Mutating a nanobody against a CHC2-type zinc finger protein

The target was a zinc finger CHC2-type domain-containing protein from Alphaproteobacteria, possibly a single domain of it: MRKKYSYKKDIFQKGRAILERNHSSILPRILPGGKVIGNEYVATNPNRADKHLGSFKFNLRTGKWCEFAEGIGGNDIISFYAYLSRKSQKEALLELLDIIGERI

The starting nanobody, numbered sequentially along its chain, was: QVQLVETGGGLVQAGGSLRLSCAASGSTSSILLMGWFRQAPGKEREFVATIFWSDGDTYYADSVKGRFTISRDNGKNMVYLQMHSLKPEDTAIYYCAAKVKDPGDFWSGWDYWGQGTQVTVSS

Backbone model:
């Protein structure tokens, strides 16, 4: 029990730390076509038919994000990619690390 | 399990105000987001407002910006929607929703929903 919890916490903590240094390079790859406005990456949500909304804002400094049509959001890039790609947070973590050529 | 109960709906004249409340109970320590949605007759449910549980940051649908305020009281597990300058088009069933910190499946959308409270705005 404690070993499994500690191991899972370790990979997410380590992965999040690595990914935080790479927000600016990752965002255009997983969600192309956005614009950087101040500290935020702003883009349309490709999973929606309504392309007229500025649907996503992702704060490149903090990792906080929101999808403005559905009102959902999160606190890190792992949850963002999990939402965007409809994958588990573990799958999203591993794919994000692969995108930037990192291992943990 | 999280249970959500909305209160505070009713009949109000155009230009009036109402305050909706949402009480959360159960496994509330895992709440990430709380939100308000509404559904008018014959229309799809639409987003109204969202609040981050940890820091109180808020987001609003364009149709309610400047008129509605979402707020929270973490000590009481309460979320509120203060509505001002109400219009007949605000008439709807208002739903409270919660998203929890589930490390497995974040993309499933909002995890828990209340049963709703009716707001009717007469001219």
């Amino acid at each position: 029990m404690r070993k499994k919890y500690s191991y899972k916490k370790d990979i997410f903590q380590k992965g999040r730390a690595i990914l935080e240094r790479n927000h600016s390079s990752i965002l255009p790859r997983i969600l192309p076509g956005g614009k950087v406005i101040g500290n935020e990456y702003v883009a349309t949500n490709p999973n929606r038919a309504d392309k007229h909304l500025g649907s996503f804002k992702f704060n490149l400094r903090t990792g906080k994000w929101c999808e403005f049509a559905e009102g959902i959001g999160g606190n890190d890039i792992i949850s963002f990619y999990a939402y965007l790609s409809r994958k588990s947070q573990k799958e999203a973590l591993l794919e994000l690390l692969d995108i930037i050529g990192e291992r943990i | 399990q999280v249970q959500l109960v909305e209160t505070g709906g009713g009949l109000v004249q155009a230009g009036g105000s109402l305050r909706l409340s949402c009480a959360a109970s159960g496994s509330t320590s895992s709440i990430l987001l709380m939100g308000w949605f509404r559904q008018a007759p014959g229309k799809e449910r639409e987003f109204v407002a969202t609040i981050f549980w940890s820091d109180g940051d808020t987001y609003y649908a364009d149709s309610v910006k400047g008129r509605f305020t979402i707020s929270r009281d973490n000590g009481k597990n309460m979320v509120y929607l203060q509505m001002h300058s109400l219009k007949p088009e605000d008439t709807a069933i208002y739903y409270c929703a919660a998203k929890v910190k589930d490390p497995g499946d974040f993309w499933s959308g909002w995890d828990y929903w209340g049963q709703g409270t009716q707001v009717t705005v007469s001219s």

However plausible they seem, all structures and binding effects below were computed rather than measured.

After L33V, the binder was predicted to hold the target far more loosely than the starting design did. L33, in CDR1, had rested against the target's strand residues I72 and G73, and with valine the complex could not be modelled reliably. Valine is one carbon shorter and may have failed to reach this surface. The starting design remained the template for the next mutation.

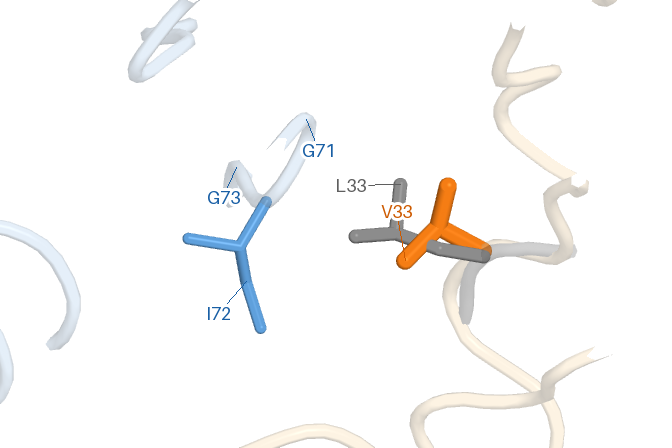
L33V laid onto the earlier design's pose near target G71, I72 and G73, with the old side chain gray, the new one orange and target residues blue. Dashes in these pictures mark polar contacts in a single prediction; the text goes by what most predictions agree on, which may be fewer bonds.

When P103G was introduced, the modelled complex was tighter. P103, in CDR3, had only grazed the target's Q89, and glycine made no lasting contact, so the contacts did not explain the gain. Removing proline's backbone constraint may have let the loop settle more comfortably. This design became the template.

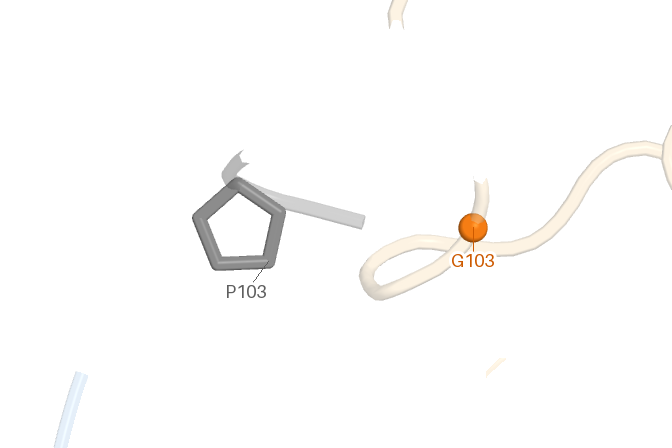
P103G, with the old binder laid onto the new pose and no target residue close enough to draw.

With D57N+Y59G, the target was expected to be held far more weakly. In CDR2, D57 had formed a salt bridge with the target's K64, while Y59 lay against target K64, C66 and F68. The variant had no dependable placement. It lacked both a negative charge and an aromatic ring, and either loss could have been responsible. The template was kept.

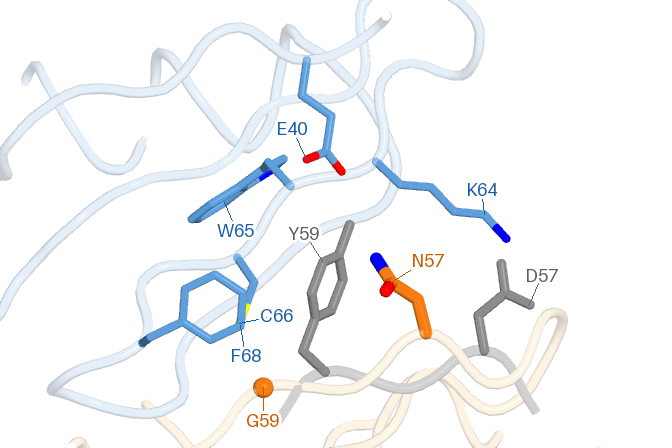
D57N+Y59G beside target E40, K64, W65, C66 and F68.

Grafting D102T onto the template left its predicted grip about unchanged. Neither aspartate nor threonine at this CDR3 position stayed in contact with the target, which suggested that the charge contributed little here. The mutation was not carried forward.

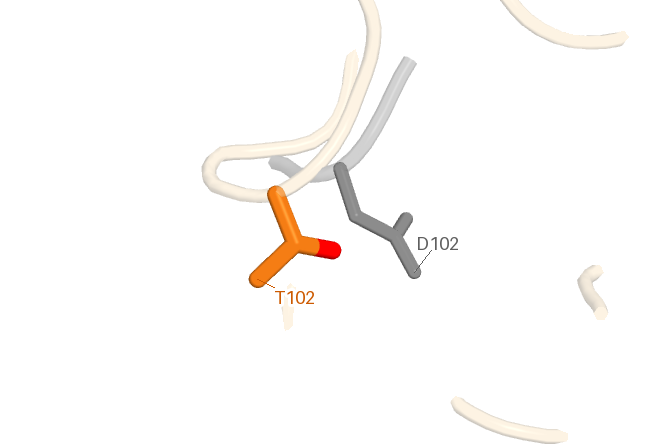
D102T, with no target residue near enough to be drawn.

According to the model, Y59W+V100L likely enhanced binding. Like the tyrosine, W59 lay against target C66 and F68, but it touched W65 in place of K64, and the binder's F52 lost contact with target G73. Position 100, in CDR3, made no persistent contact as valine or leucine. The broader indole ring plausibly suited this aromatic patch, although an indirect effect of L100 could not be excluded. Both mutations entered the template.

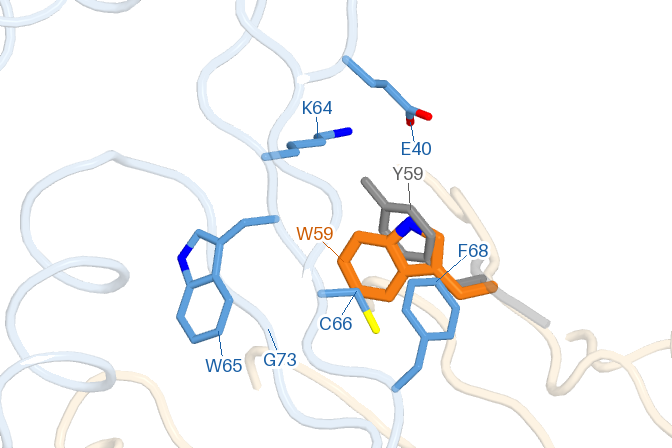
Y59W among target E40, K64, W65, C66, F68 and G73.

After L33F, the binder's predicted hold was much looser than the template's. Leucine's contacts with target I72 and G73 gave way to an uncertain pose. Since the smaller valine had also fared badly, the space probably had a narrow size tolerance, with a rigid ring too bulky for it. The template retained L33.

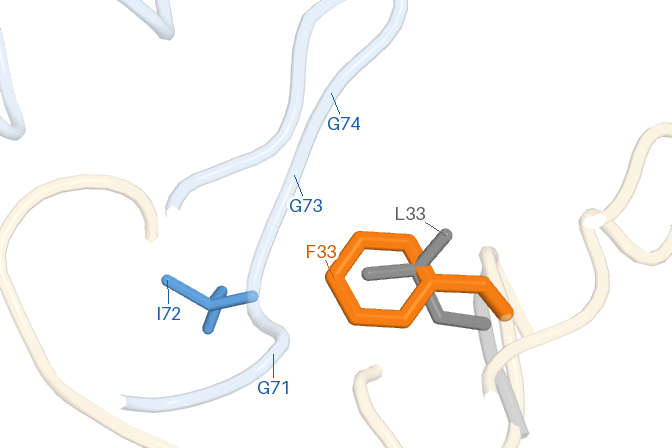
L33F laid onto the earlier design's pose, next to target G71, I72, G73 and G74.

When F106S was introduced, the computed complex was weaker. F106, in CDR3, had nestled between the target's strand residue W65 and its helical residues S79, Y83 and Q89. Serine gave up all of these and touched only target A82. A small polar side chain presumably could not replace the surface buried by the ring, and the template stayed as it was.

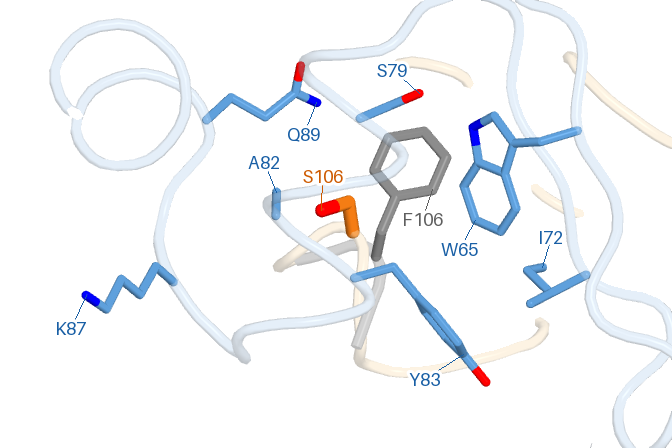
F106S with target W65, I72, S79, A82, Y83, K87 and Q89.

With F52P+F106W, the target was predicted to be held much more weakly. F52, in CDR2, had covered target K64, G74 and N75, whereas proline merely brushed N75, and the salt bridge from the binder's D55 to target K64 disappeared. W106 kept the phenylalanine's partners and added target I72. This pointed to proline stripping away packing and distorting CDR2, though neither mutation was tested alone. The pair was discarded.

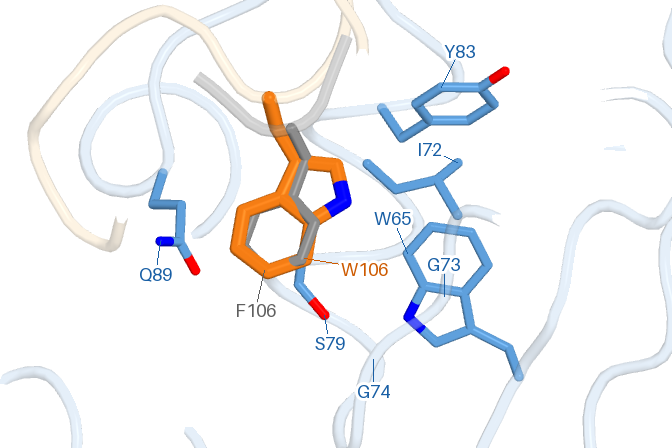
F106W surrounded by target W65, I72, G73, G74, S79, Y83 and Q89.

Grafting L33V+D57E onto the template greatly loosened its predicted grip. Previously L33 had met target I72 and G73, and D57 had paired with target K64, but the variant could not be placed with confidence. L33V had been very damaging by itself and might have accounted for the whole loss, leaving it unknown whether the longer glutamate could serve at 57. Neither mutation was kept.

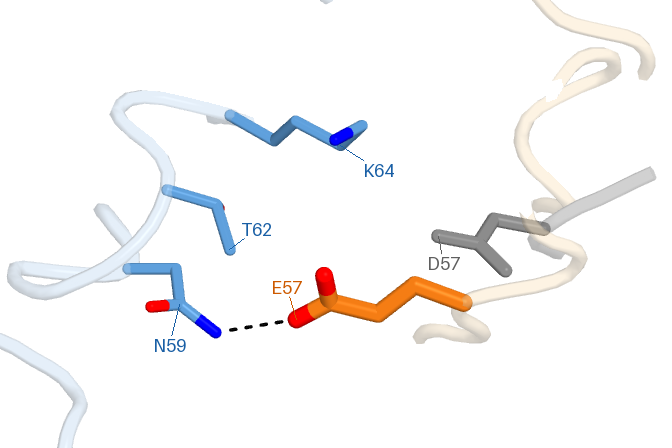
D57E near target N59, T62 and K64.

From the model, L33I likely had little effect on binding. Isoleucine preserved the contacts with target I72 and G73, and the binder's W59 additionally reached target E40. Isoleucine has leucine's volume but branches next to the backbone as valine does, so size seemed to matter more than branching here. The template was unchanged.

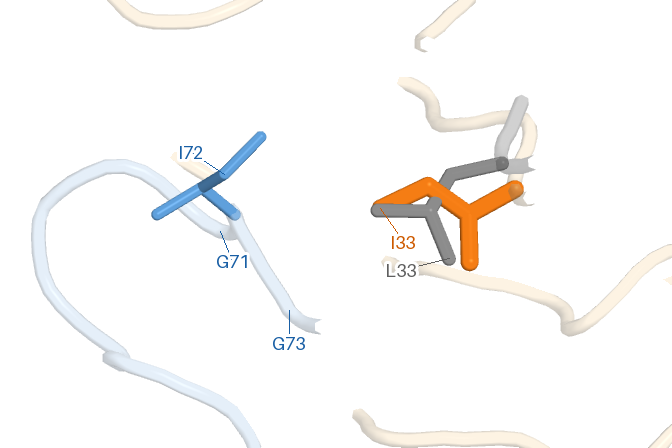
L33I against target G71, I72 and G73.

After F52Y, the binder was predicted to hold the target more tightly than the template did. Tyrosine kept the ring's contacts with target K64, G74 and N75 and added hydrogen bonds to the backbone of target W65 and G74. Its hydroxyl probably helped by engaging exposed polar backbone groups, which phenylalanine's ring could only cover.

The surrounding contacts shifted too. The binder's L32, F37 and F47 picked up target N75, G71 and C66, respectively, while L33 lost target I72. Hydrogen bonds from binder T50 to the target's G71 backbone and from binder W110 to its E70 backbone also dropped out. This design became the template.

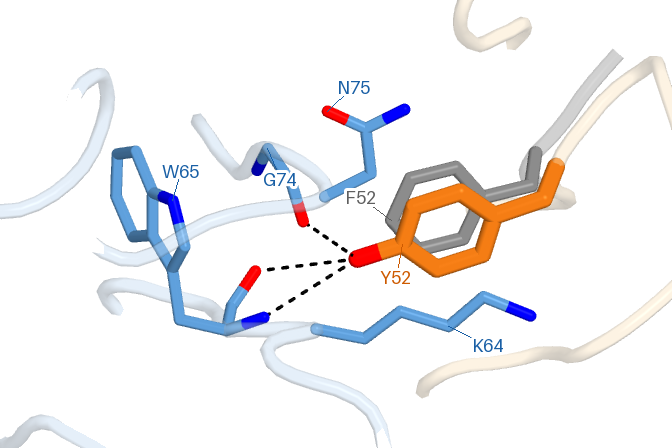
F52Y with target K64, W65, G74 and N75.

When W59E+D105L was introduced, the modelled complex was far weaker. W59 had by then spread across target E40, K57, K64, W65, C66 and F68, whereas D105, in CDR3, had scarcely reached target S88. No reliable pose emerged. Replacing a broad ring with an acid close to the target's E40 was the more obvious liability, but D105L could also have disturbed its loop. The template was retained.

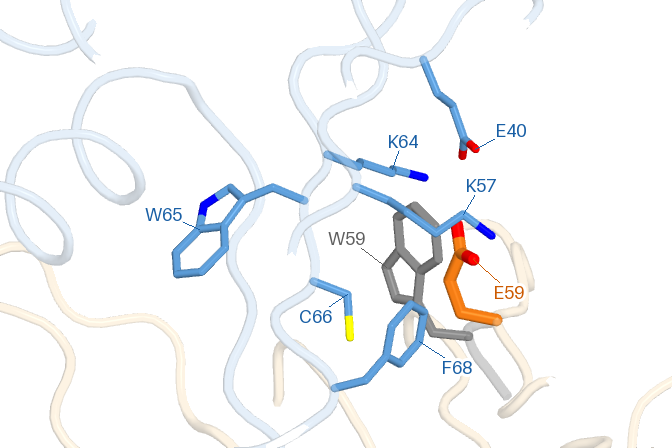
W59E facing target E40, K57, K64, W65, C66 and F68.

With T50H, the target was expected to be held about equally tightly. T50, in CDR2, had only skimmed target G71, while histidine hydrogen-bonded to that residue's backbone and leaned on target C66. The binder's W110 regained its bond to the target's E70 backbone, but L32 lost target N75 and W59 lost target K64. The gains and losses may have cancelled, and T50 stayed in the template.

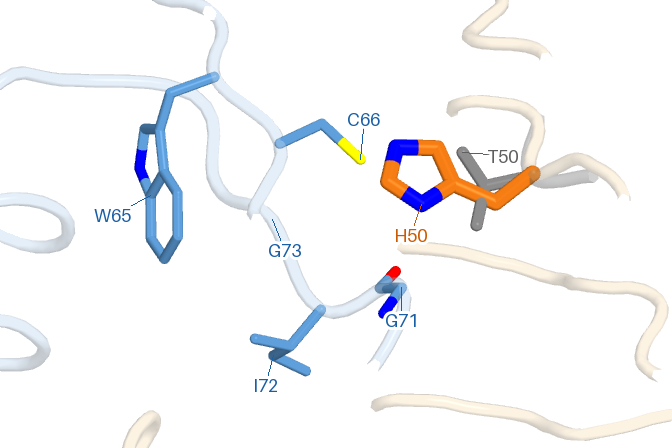
T50H beside target W65, C66, G71, I72 and G73.

Grafting S108T onto the template made no real difference to its predicted grip. This CDR3 position had no consistent contact with the target before or after, so the extra methyl group apparently had nothing to engage. The mutation was not adopted.

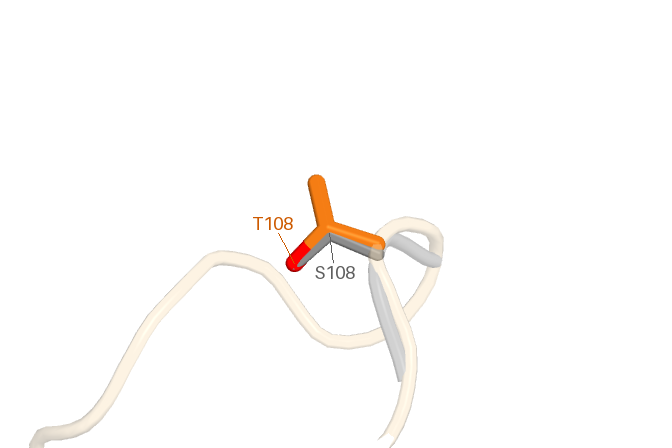
S108T, with no target residue within drawing distance.

By the model's account, L32Y+L33R likely diminished binding severely. These CDR1 leucines had touched target N75 and G73, respectively, and the variant's position on the target was uncertain. A long, charged arginine seemed ill suited to a site that had accepted only leucine and isoleucine, though the tyrosine's share could not be separated. The template kept both leucines.

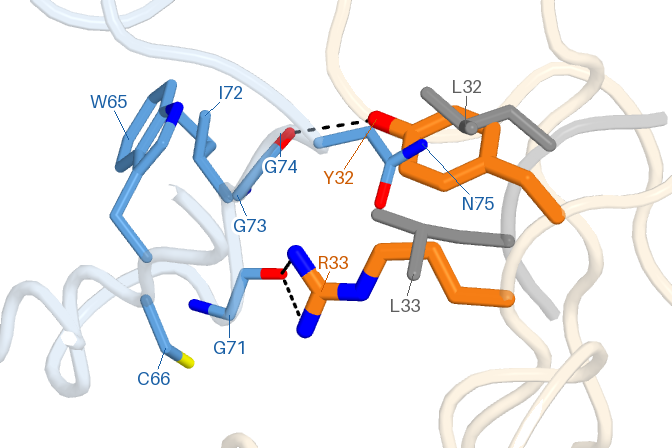
L32Y+L33R near target W65, C66 and the stretch from G71 to N75.

After D102T+D105G, the binder's predicted hold was far looser than the template's. Position 102 still made no stable contact, and glycine lost D105's faint touch on target S88. The binder's W59 lost target K64, while T50 and W110 recovered their hydrogen bonds to the target's G71 and E70 backbone. These small shifts did not explain so large a loss. D102T had been neutral on an earlier template, which cast suspicion on D105G, perhaps through a change in CDR3 shape. The pair was not kept.

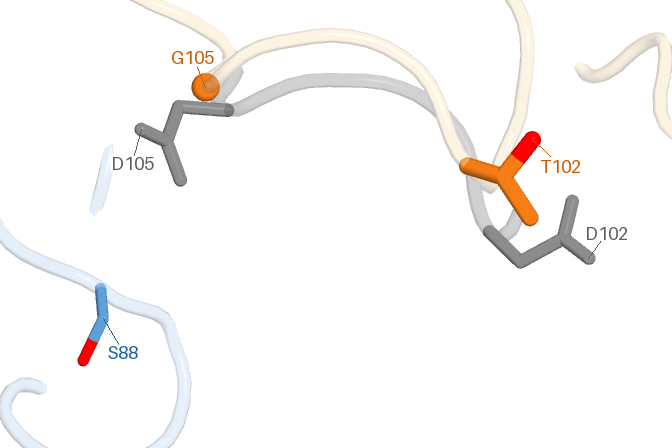
D102T+D105G with target S88.

The best design overall carried F52Y+Y59W+V100L+P103G. It had a confidently modelled interface and was predicted to bind far better than the starting nanobody. Its sequence was: QVQLVETGGGLVQAGGSLRLSCAASGSTSSILLMGWFRQAPGKEREFVATIYWSDGDTWYADSVKGRFTISRDNGKNMVYLQMHSLKPEDTAIYYCAAKLKDGGDFWSGWDYWGQGTQVTVSS

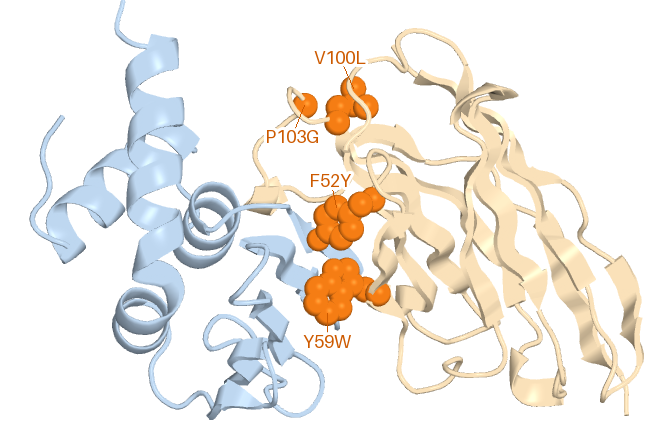
The whole final complex, with the target pale blue, the binder pale orange and side chains that differ from the start as orange spheres.

For this target, the predictions favored aromatic side chains over its strands and the neighboring helical surface. These were tyrosine at binder position 52, for packing and backbone hydrogen bonds, tryptophan at 59 over target W65, C66 and F68, and phenylalanine at 106 between target W65 and Y83. Position 33 needed a medium aliphatic side chain, leucine or isoleucine, and glycine was preferred to proline at 103. Binder D55 and D57 supplied acids for target K64, though neither was tested alone. Binder F37, F47, K99 and W110 lined the target's E70 to I72 stretch and W107 met target Y83 and R86, but none of these was mutated.

The predictions argued against valine or phenylalanine at binder position 33 and serine at 106. On the less certain evidence of paired mutations, they also disfavored arginine at 33, removing the ring at 52 or 59, and replacing D105, even though that aspartate hardly met the target.